Designing a Minibinder for an ArsR Family Transcriptional Regulator

The target was a transcriptional regulator of the ArsR family from Eubacteriales, possibly represented here by a single domain. Its site was largely helical, formed by a stretch near the start of the chain and another toward the end.

Target sequence: MFESRFKALGEPTRLNIIKLLSFKDLCVCELEEIMQISQPRISQHLKVLKQSGLVKERKEGQRRVCSLNTALLNNTMEEFMDYIAKPLQEIPELNEAYERLVDLDGESCTRKLKQ

The binder was a helical protein of 91 residues with this starting sequence: SSFEFIYEMLEFFLEFMEFMFEDLEENGPVSEEQREEAEQKLEELKEALDEFKEGLEQDNYLEIVEAIEEFAEAFLELIKLFSEIEEENEQ

Folding the sequences together gives this model.
Amino acid sequence: MFESRFKALGEPTRLNIIKLLSFKDLCVCELEEIMQISQPRISQHLKVLKQSGLVKERKEGQRRVCSLNTALLNNTMEEFMDYIAKPLQEIPELNEAYERLVDLDGESCTRKLKQ
Amino acid sequence: SSFEFIYEMLEFFLEFMEFMFEDLEENGPVSEEQREEAEQKLEELKEALDEFKEGLEQDNYLEIVEAIEEFAEAFLELIKLFSEIEEENEQ
Repeated sequence: MFESRFKALGEPTRLNIIKLLSFKDLCVCELEEIMQISQPRISQHLKVLKQSGLVKERKEGQRRVCSLNTALLNNTMEEFMDYIAKPLQEIPELNEAYERLVDLDGESCTRKLKQ
Repeated sequence: SSFEFIYEMLEFFLEFMEFMFEDLEENGPVSEEQREEAEQKLEELKEALDEFKEGLEQDNYLEIVEAIEEFAEAFLELIKLFSEIEEENEQ
């Protein structure tokens, strides 16, 4: 769940789509025209964003209109900030990854990220 | 690298916060105290990003981690402030 939102946000084109949708609801054809990116590529990015829940889609006549899930985006950013600001030693799922990170550096993870 | 990716995401987060503040100012009253606090936190975000970038250029992981922590603290405080402004404007 967290990983899918992280993946959705971790690509420049998808971030630009989110920024555009924060201004206005847009359909796929409008996104294609504004961004100058082919419809197949826009559709691929929108699929990822919709699967993450960050973008919603509704049908207005024959048009599929995309909107930003602003509340979920804000929550995702808060959760992301809380996660990446934690010292690695305090994240149980990453204890083994932390040990490998230190080994790859080969020198030091200086003072274990402030002990 | 992973840190470069995180840096790009934090740049996006800063730009989004700047946009949100401009939107809040256009759609309702913002007190002088709220404006000063928002501007201070936005500046703290920018300074933390500058420190992050410097850490990337010097391969200084401690500086990078400290910059991320500083960014996160200011970011979370700014989100709280924006929520307060929105709540006041809904009254």

All structures and binding outcomes below were computed, not measured. Each mutant was made from, and compared with, the best design so far, called the reference. The starting design had no reliably predicted pose on the target.

The first mutant changed binder Leu10 to Ile in helix 1 and Glu69 to Tyr in helix 3. Relative to the reference, it probably bound about the same. Neither design settled into a dependable pose, so no contacts could explain the result, and the edits were dropped.

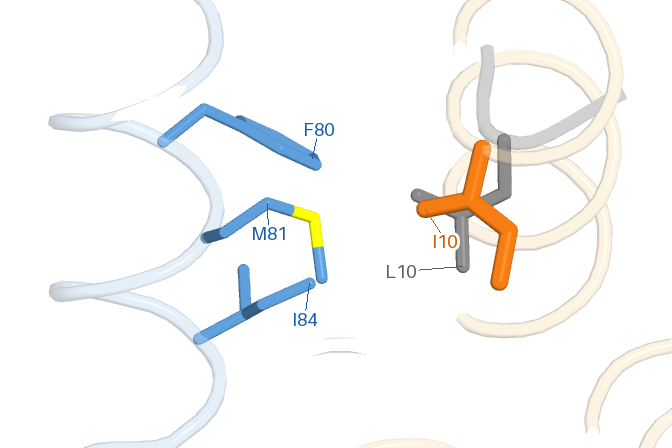
Binder Leu10 to Ile near target Phe80, Met81 and Ile84, with the old side chain in gray, the new one in orange and target residues in blue. These views use one predicted model apiece and draw its polar contacts as dashes; the text counts only contacts that most of the models share.

Next, binder Phe19 in helix 1 was changed to Arg. The takeaway was that predicted binding improved. A defined pose emerged, in which Arg19 hydrogen-bonded to target Ser22 and packed against target Phe23. Arginine has a long stem that can lie against a ring and a tip that donates hydrogen bonds, which phenylalanine cannot do. That combination may have helped fix the binder in place. This mutant became the reference.

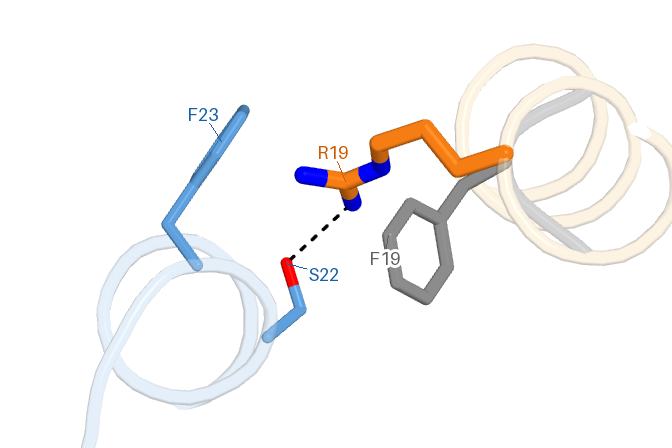
Binder Phe19 to Arg beside target Ser22 and Phe23, with the old binder laid onto the new pose.

Against the target, binder Phe12 to Met made for a worse predicted binder. From helix 1, Phe12 had packed against target Ile18, Lys19, Ser22 and Leu73, whereas the mutant could not be placed with confidence. Methionine is also hydrophobic, but it is narrow and flexible, suggesting that this patch favored the broad, rigid ring. Phe12 was retained.

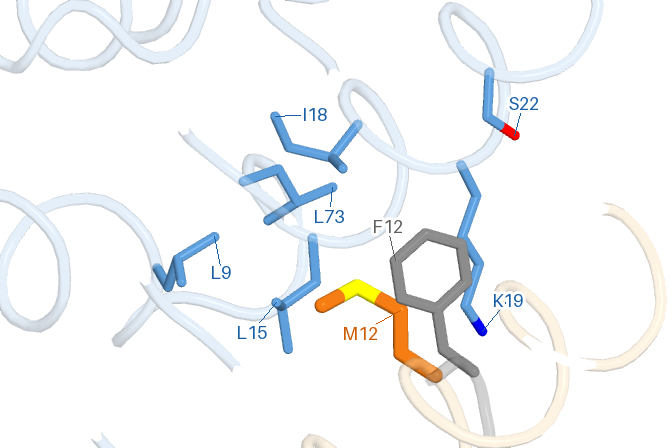
Binder Phe12 to Met among target Leu15, Ile18, Lys19, Ser22 and Leu73.

Benchmarked against the reference, the mutant changing binder Arg19 to Ala ranked lower for predicted binding. The pose became uncertain again. A methyl group could neither hydrogen-bond to target Ser22 nor readily reach target Phe23, so the earlier gain seemed to come from arginine itself and not merely from removing phenylalanine.

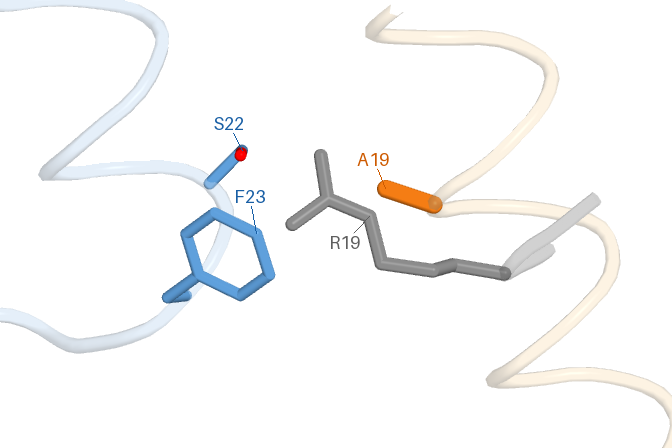
Binder Arg19 to Ala beside target Ser22 and Phe23.

With binder Phe12 to Trp and Leu76 to Trp, predicted affinity fell sharply. Phe12 had occupied the patch around target Ile18 and Leu73, while Leu76, in helix 3, had rested against target Glu78, Met81 and Asp82. The mutant had no dependable pose. The larger rings may have crowded the interface, although either edit could have been responsible.

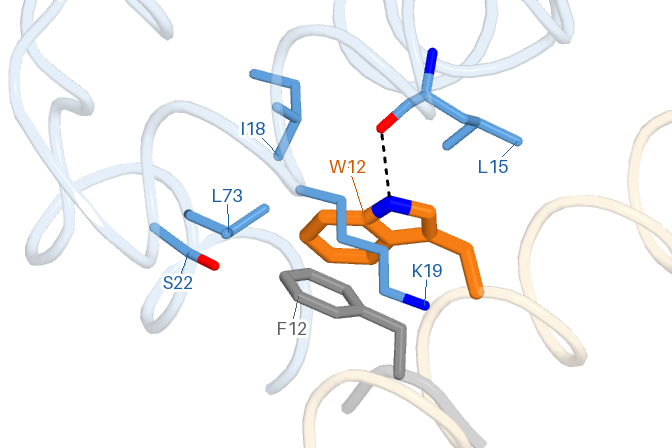
Binder Phe12 to Trp among target Leu15, Ile18, Lys19, Ser22 and Leu73.

Another mutant paired binder Phe12 to Leu with Leu76 to Tyr. According to the structural model, these edits decreased binding. Again the well-defined pose gave way to an uncertain one. Leucine may have underfilled the space left by Phe12, or tyrosine may have been too bulky beside target Met81. The effects could not be separated, and both original residues stayed.

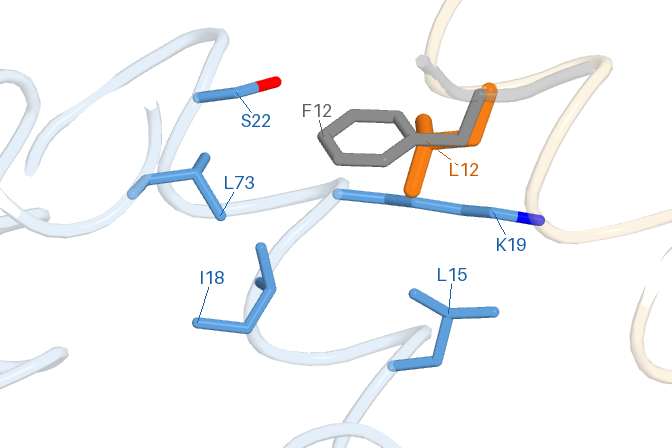
Binder Phe12 to Leu near target Ile18, Lys19, Ser22 and Leu73, with the mutant laid onto the earlier design's pose.

The following mutant changed binder Met9 to Ile, Ala48 to Phe and Glu69 to Gln, one edit in each helix. Relative to the reference, it probably bound far better. Ile9 packed on target Phe80, as Met9 had, and position 48 made no steady target contact in either form. Gln69 grazed target Ile84 and Lys86, where Glu69 had made no lasting contact, and binder Ile79 gained packing against target Glu78.

These modest changes did not explain so large a gain. A more rigid side chain at position 9, altered packing within the binder or the removal of a negative charge might each have contributed. All three edits were carried into the new reference.

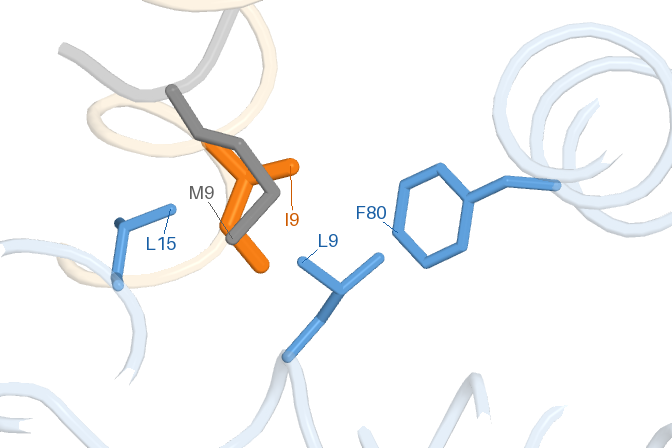
Binder Met9 to Ile near target Leu9, Leu15 and Phe80.

For binder Met17 to Lys together with Glu66 to Ile, the takeaway was an improvement in predicted binding. Met17, in helix 1, had only brushed target Met77, whereas Lys17 hydrogen-bonded to target Asn74, whose amide suits a polar partner. Binder Met20 lost its packing on that asparagine. Position 66, in helix 3, had no steady target contact before or after. The new hydrogen bond was a plausible contributor, but neither edit was tested alone. Both entered the reference.

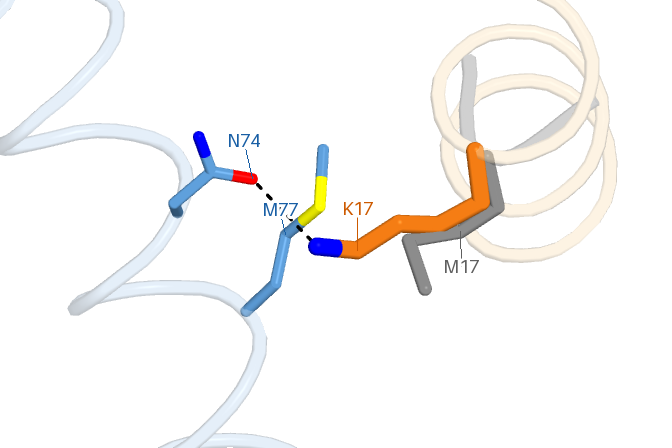
Binder Met17 to Lys beside target Asn74 and Met77.

Against the target, binder Phe13 to Ile with Gln58 to Lys made for a worse binder in the prediction. Phe13, in helix 1, had packed on target Met77, Phe80 and Met81. Ile13 kept the methionines but lost Phe80, and binder Leu10 lost contact with that ring too. Position 58, in helix 2, made no steady target contact either way. The shorter isoleucine probably covered this hydrophobic surface less fully, though an indirect effect of Lys58 remained possible.

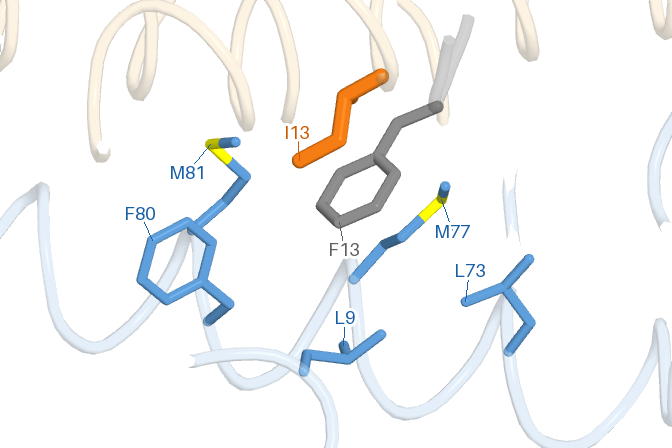
Binder Phe13 to Ile near target Met77, Phe80 and Met81.

Benchmarked against the reference, the mutant with binder Arg19 to Asn and Phe71 to Met ranked far lower for predicted binding. In this reference, Arg19 hydrogen-bonded to both the side chain and backbone of target Ser22 and packed on Ser22 and Phe23. Asn19, polar but short, held none of these contacts. In helix 3, Met71 failed to keep the packing of Phe71 on target Met81.

Binder Leu10, Ile68 and Phe75 also lost contact with target Phe80, Ile84 and Met77, respectively, although binder Ile9 gained target Phe6. The spread of these losses suggested a shift across the interface.

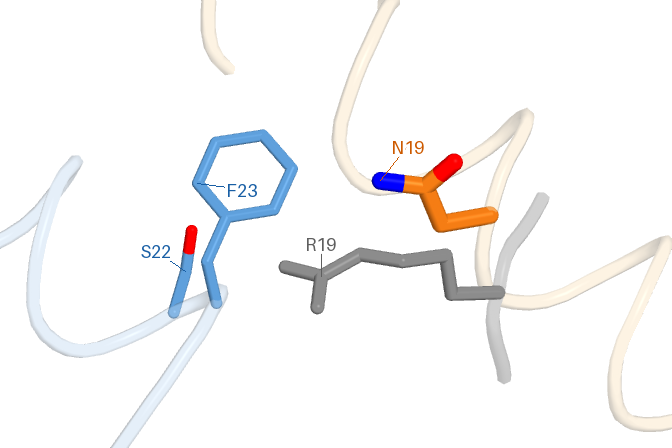
Binder Arg19 to Asn beside target Ser22 and Phe23.

With binder Phe12 to Gln and Arg19 to Ser, predicted affinity fell steeply. Gln12 packed only on target Lys19, giving up Ile18, Ser22 and Leu73, and binder Ser19 had no stable target contact. Binder Glu15 gained a salt bridge with target Lys19, and binder Met20 returned to target Asn74. These additions apparently could not offset the loss of both the ring and the arginine.

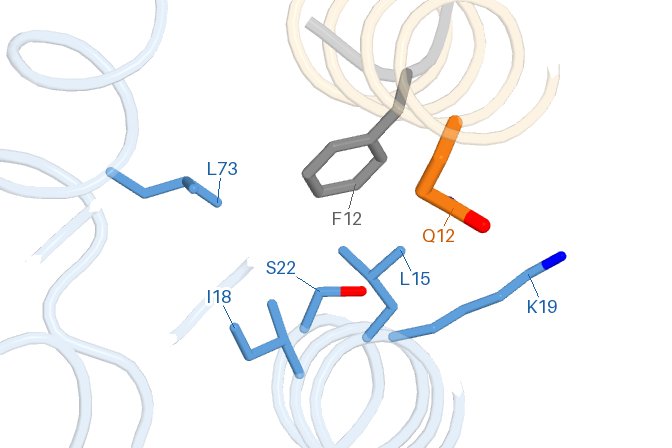
Binder Phe12 to Gln among target Leu15, Ile18, Lys19, Ser22 and Leu73.

According to the structural model, binder Arg19 to Leu greatly decreased binding. Leu19 scarcely reached target Ser22, no longer packed on target Phe23, and had no side-chain group able to hydrogen-bond. Binder Phe16 and Met20 gained packing on target Leu68 and Asn74, respectively, while binder Leu10 lost target Phe80. Because this edit stood alone, it suggested that hydrophobic bulk was no substitute for arginine's reach and polar tip.

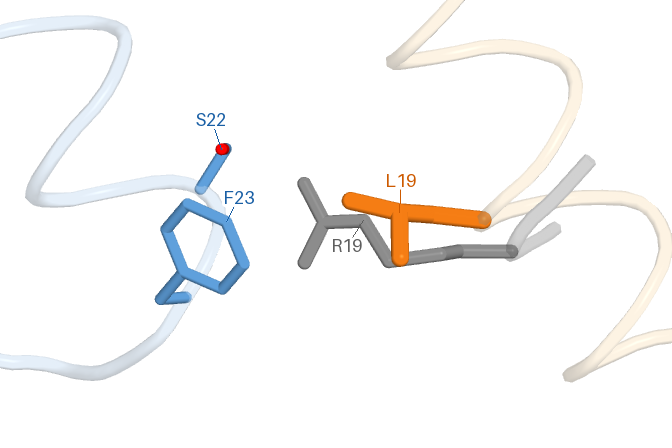
Binder Arg19 to Leu beside target Ser22 and Phe23.

The next mutant changed binder Lys17 to Asp and Ile79 to Arg. Relative to the reference, it probably bound about the same. Asp17 lost the hydrogen bond to target Asn74, but Arg79 supplied one from helix 3. Arg79 also kept the packing on target Glu78 and added a salt bridge to it. Meanwhile, binder Leu10 lost target Phe80 and binder Phe16 lost target Thr70. Gains and losses may have cancelled, and the reference was unchanged.

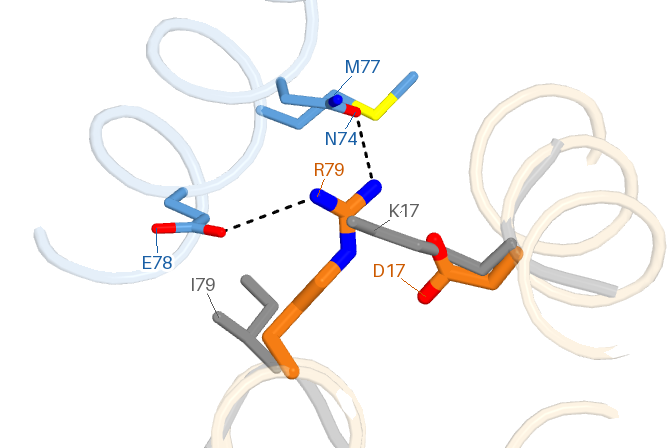
Binder Ile79 to Arg and Lys17 to Asp near target Asn74, Met77 and Glu78, with the old binder laid onto the new pose.

For binder Gln69 to Met, the takeaway was that predicted binding held roughly steady. In the current reference, Gln69 hydrogen-bonded to the backbone of target Lys86, in a loop. Met69 merely grazed target Ile84, and binder Leu10 again lost target Phe80. Neither lost contact therefore appeared essential. With no clear gain, the edit was set aside.

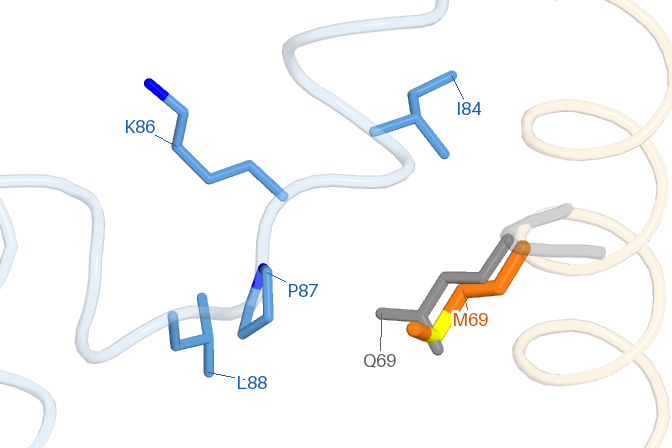
Binder Gln69 to Met near target Ile84, Lys86, Pro87 and Leu88.

Against the target, binder Arg19 to Tyr, Tyr61 to Met and Leu76 to Val made for a far worse predicted binder. Despite its hydroxyl group, Tyr19 kept none of arginine's contacts with target Ser22 and Phe23. Val76 still packed on target Met81 and Asp82, and position 61, in helix 3, had no steady target contact in either form. Binder Phe5, Leu10 and Ile68 lost target Leu9, Phe80 and Ile84, respectively, while binder Met20 regained target Asn74. Given the single edits at position 19, losing arginine was the likeliest cause, though the other edits may have contributed.

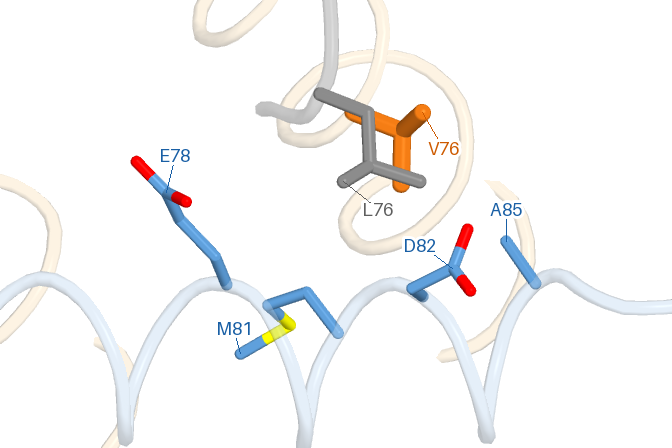
Binder Leu76 to Val near target Glu78, Met81, Asp82 and Ala85.

Benchmarked against the reference, the mutant with binder Glu8 to Trp, Ile68 to Tyr and Phe75 to Trp ranked far lower for predicted binding. Glu8, in helix 1, had lightly touched target Leu15. In helix 3, Ile68 had packed on target Ile84, and Phe75 on target Met77 and Met81. No reliable pose remained. Every edit added bulk, so crowding was plausible, but it could not be assigned to one position.

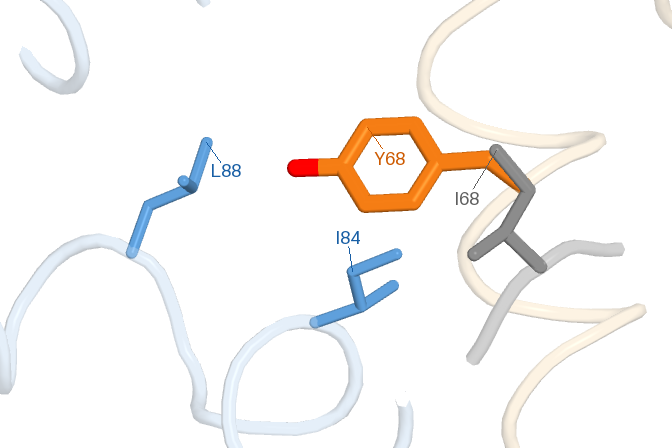
Binder Ile68 to Tyr near target Ile84 and Leu88.

With binder Phe16 to Tyr, predicted affinity stayed about where it was. From helix 1, Phe16 had packed on target Ser22, Thr70, Leu73 and Met77, and Tyr16 kept all but Thr70. The shared ring apparently did the useful work, while the added hydroxyl brought no evident benefit. Phe16 was retained.

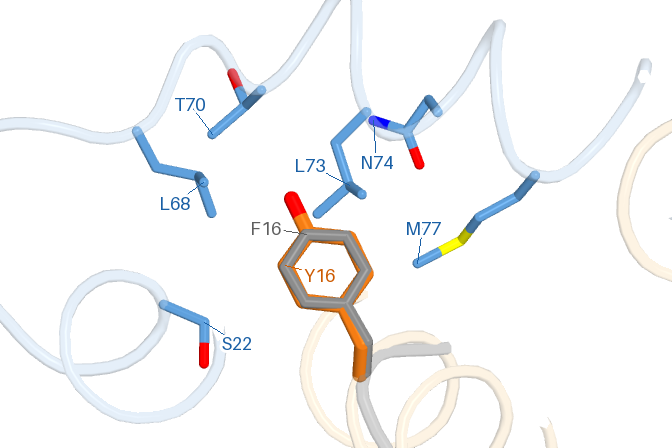
Binder Phe16 to Tyr near target Ser22, Thr70, Leu73 and Met77.

The best design overall carried Met9 to Ile, Met17 to Lys, Phe19 to Arg, Ala48 to Phe, Glu66 to Ile and Glu69 to Gln. It was predicted to bind far better than the starting design, with a confidently modelled interface.

Final sequence: SSFEFIYEILEFFLEFKERMFEDLEENGPVSEEQREEAEQKLEELKEFLDEFKEGLEQDNYLEIVIAIQEFAEAFLELIKLFSEIEEENEQ

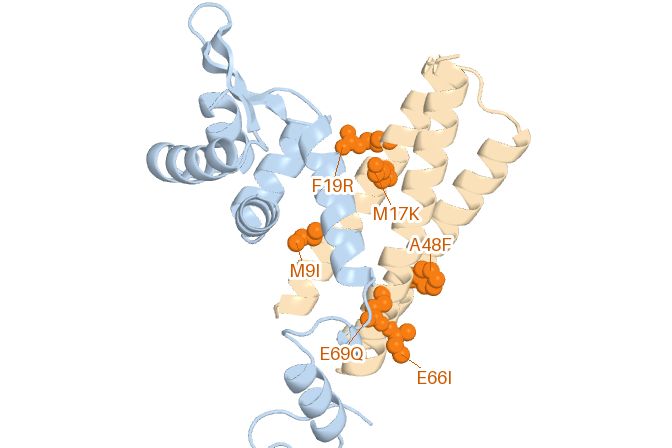
The final complex, with the target in pale blue, the binder in pale orange and side chains that differ from the start as orange spheres.

The predictions favored a binder that laid helices 1 and 3 across a largely hydrophobic surface, with arginine at binder position 19 reaching target Ser22 and Phe23. They favored phenylalanine at binder position 12, against target Ile18, Lys19, Ser22 and Leu73, and accepted phenylalanine or tyrosine at position 16. With less direct evidence, they also favored phenylalanine at position 13, over target Met77, Phe80 and Met81.

Binder Phe5 covered target Leu9 through Pro12 and Leu15. In helix 3, nonpolar binder Ile68, Phe71, Ala72, Phe75 and Leu76 covered the surface around target Met77, Met81 and Ile84. Polar contacts outside position 19 seemed more adaptable: target Asn74 accepted a hydrogen bond from binder Lys17 or Arg79, and the one from binder Gln69 was dispensable.

The predictions argued most clearly against replacing binder Arg19 or Phe12. They also cautioned against larger aromatic side chains at binder positions 8, 68, 75 and 76, although these were tested only alongside other edits.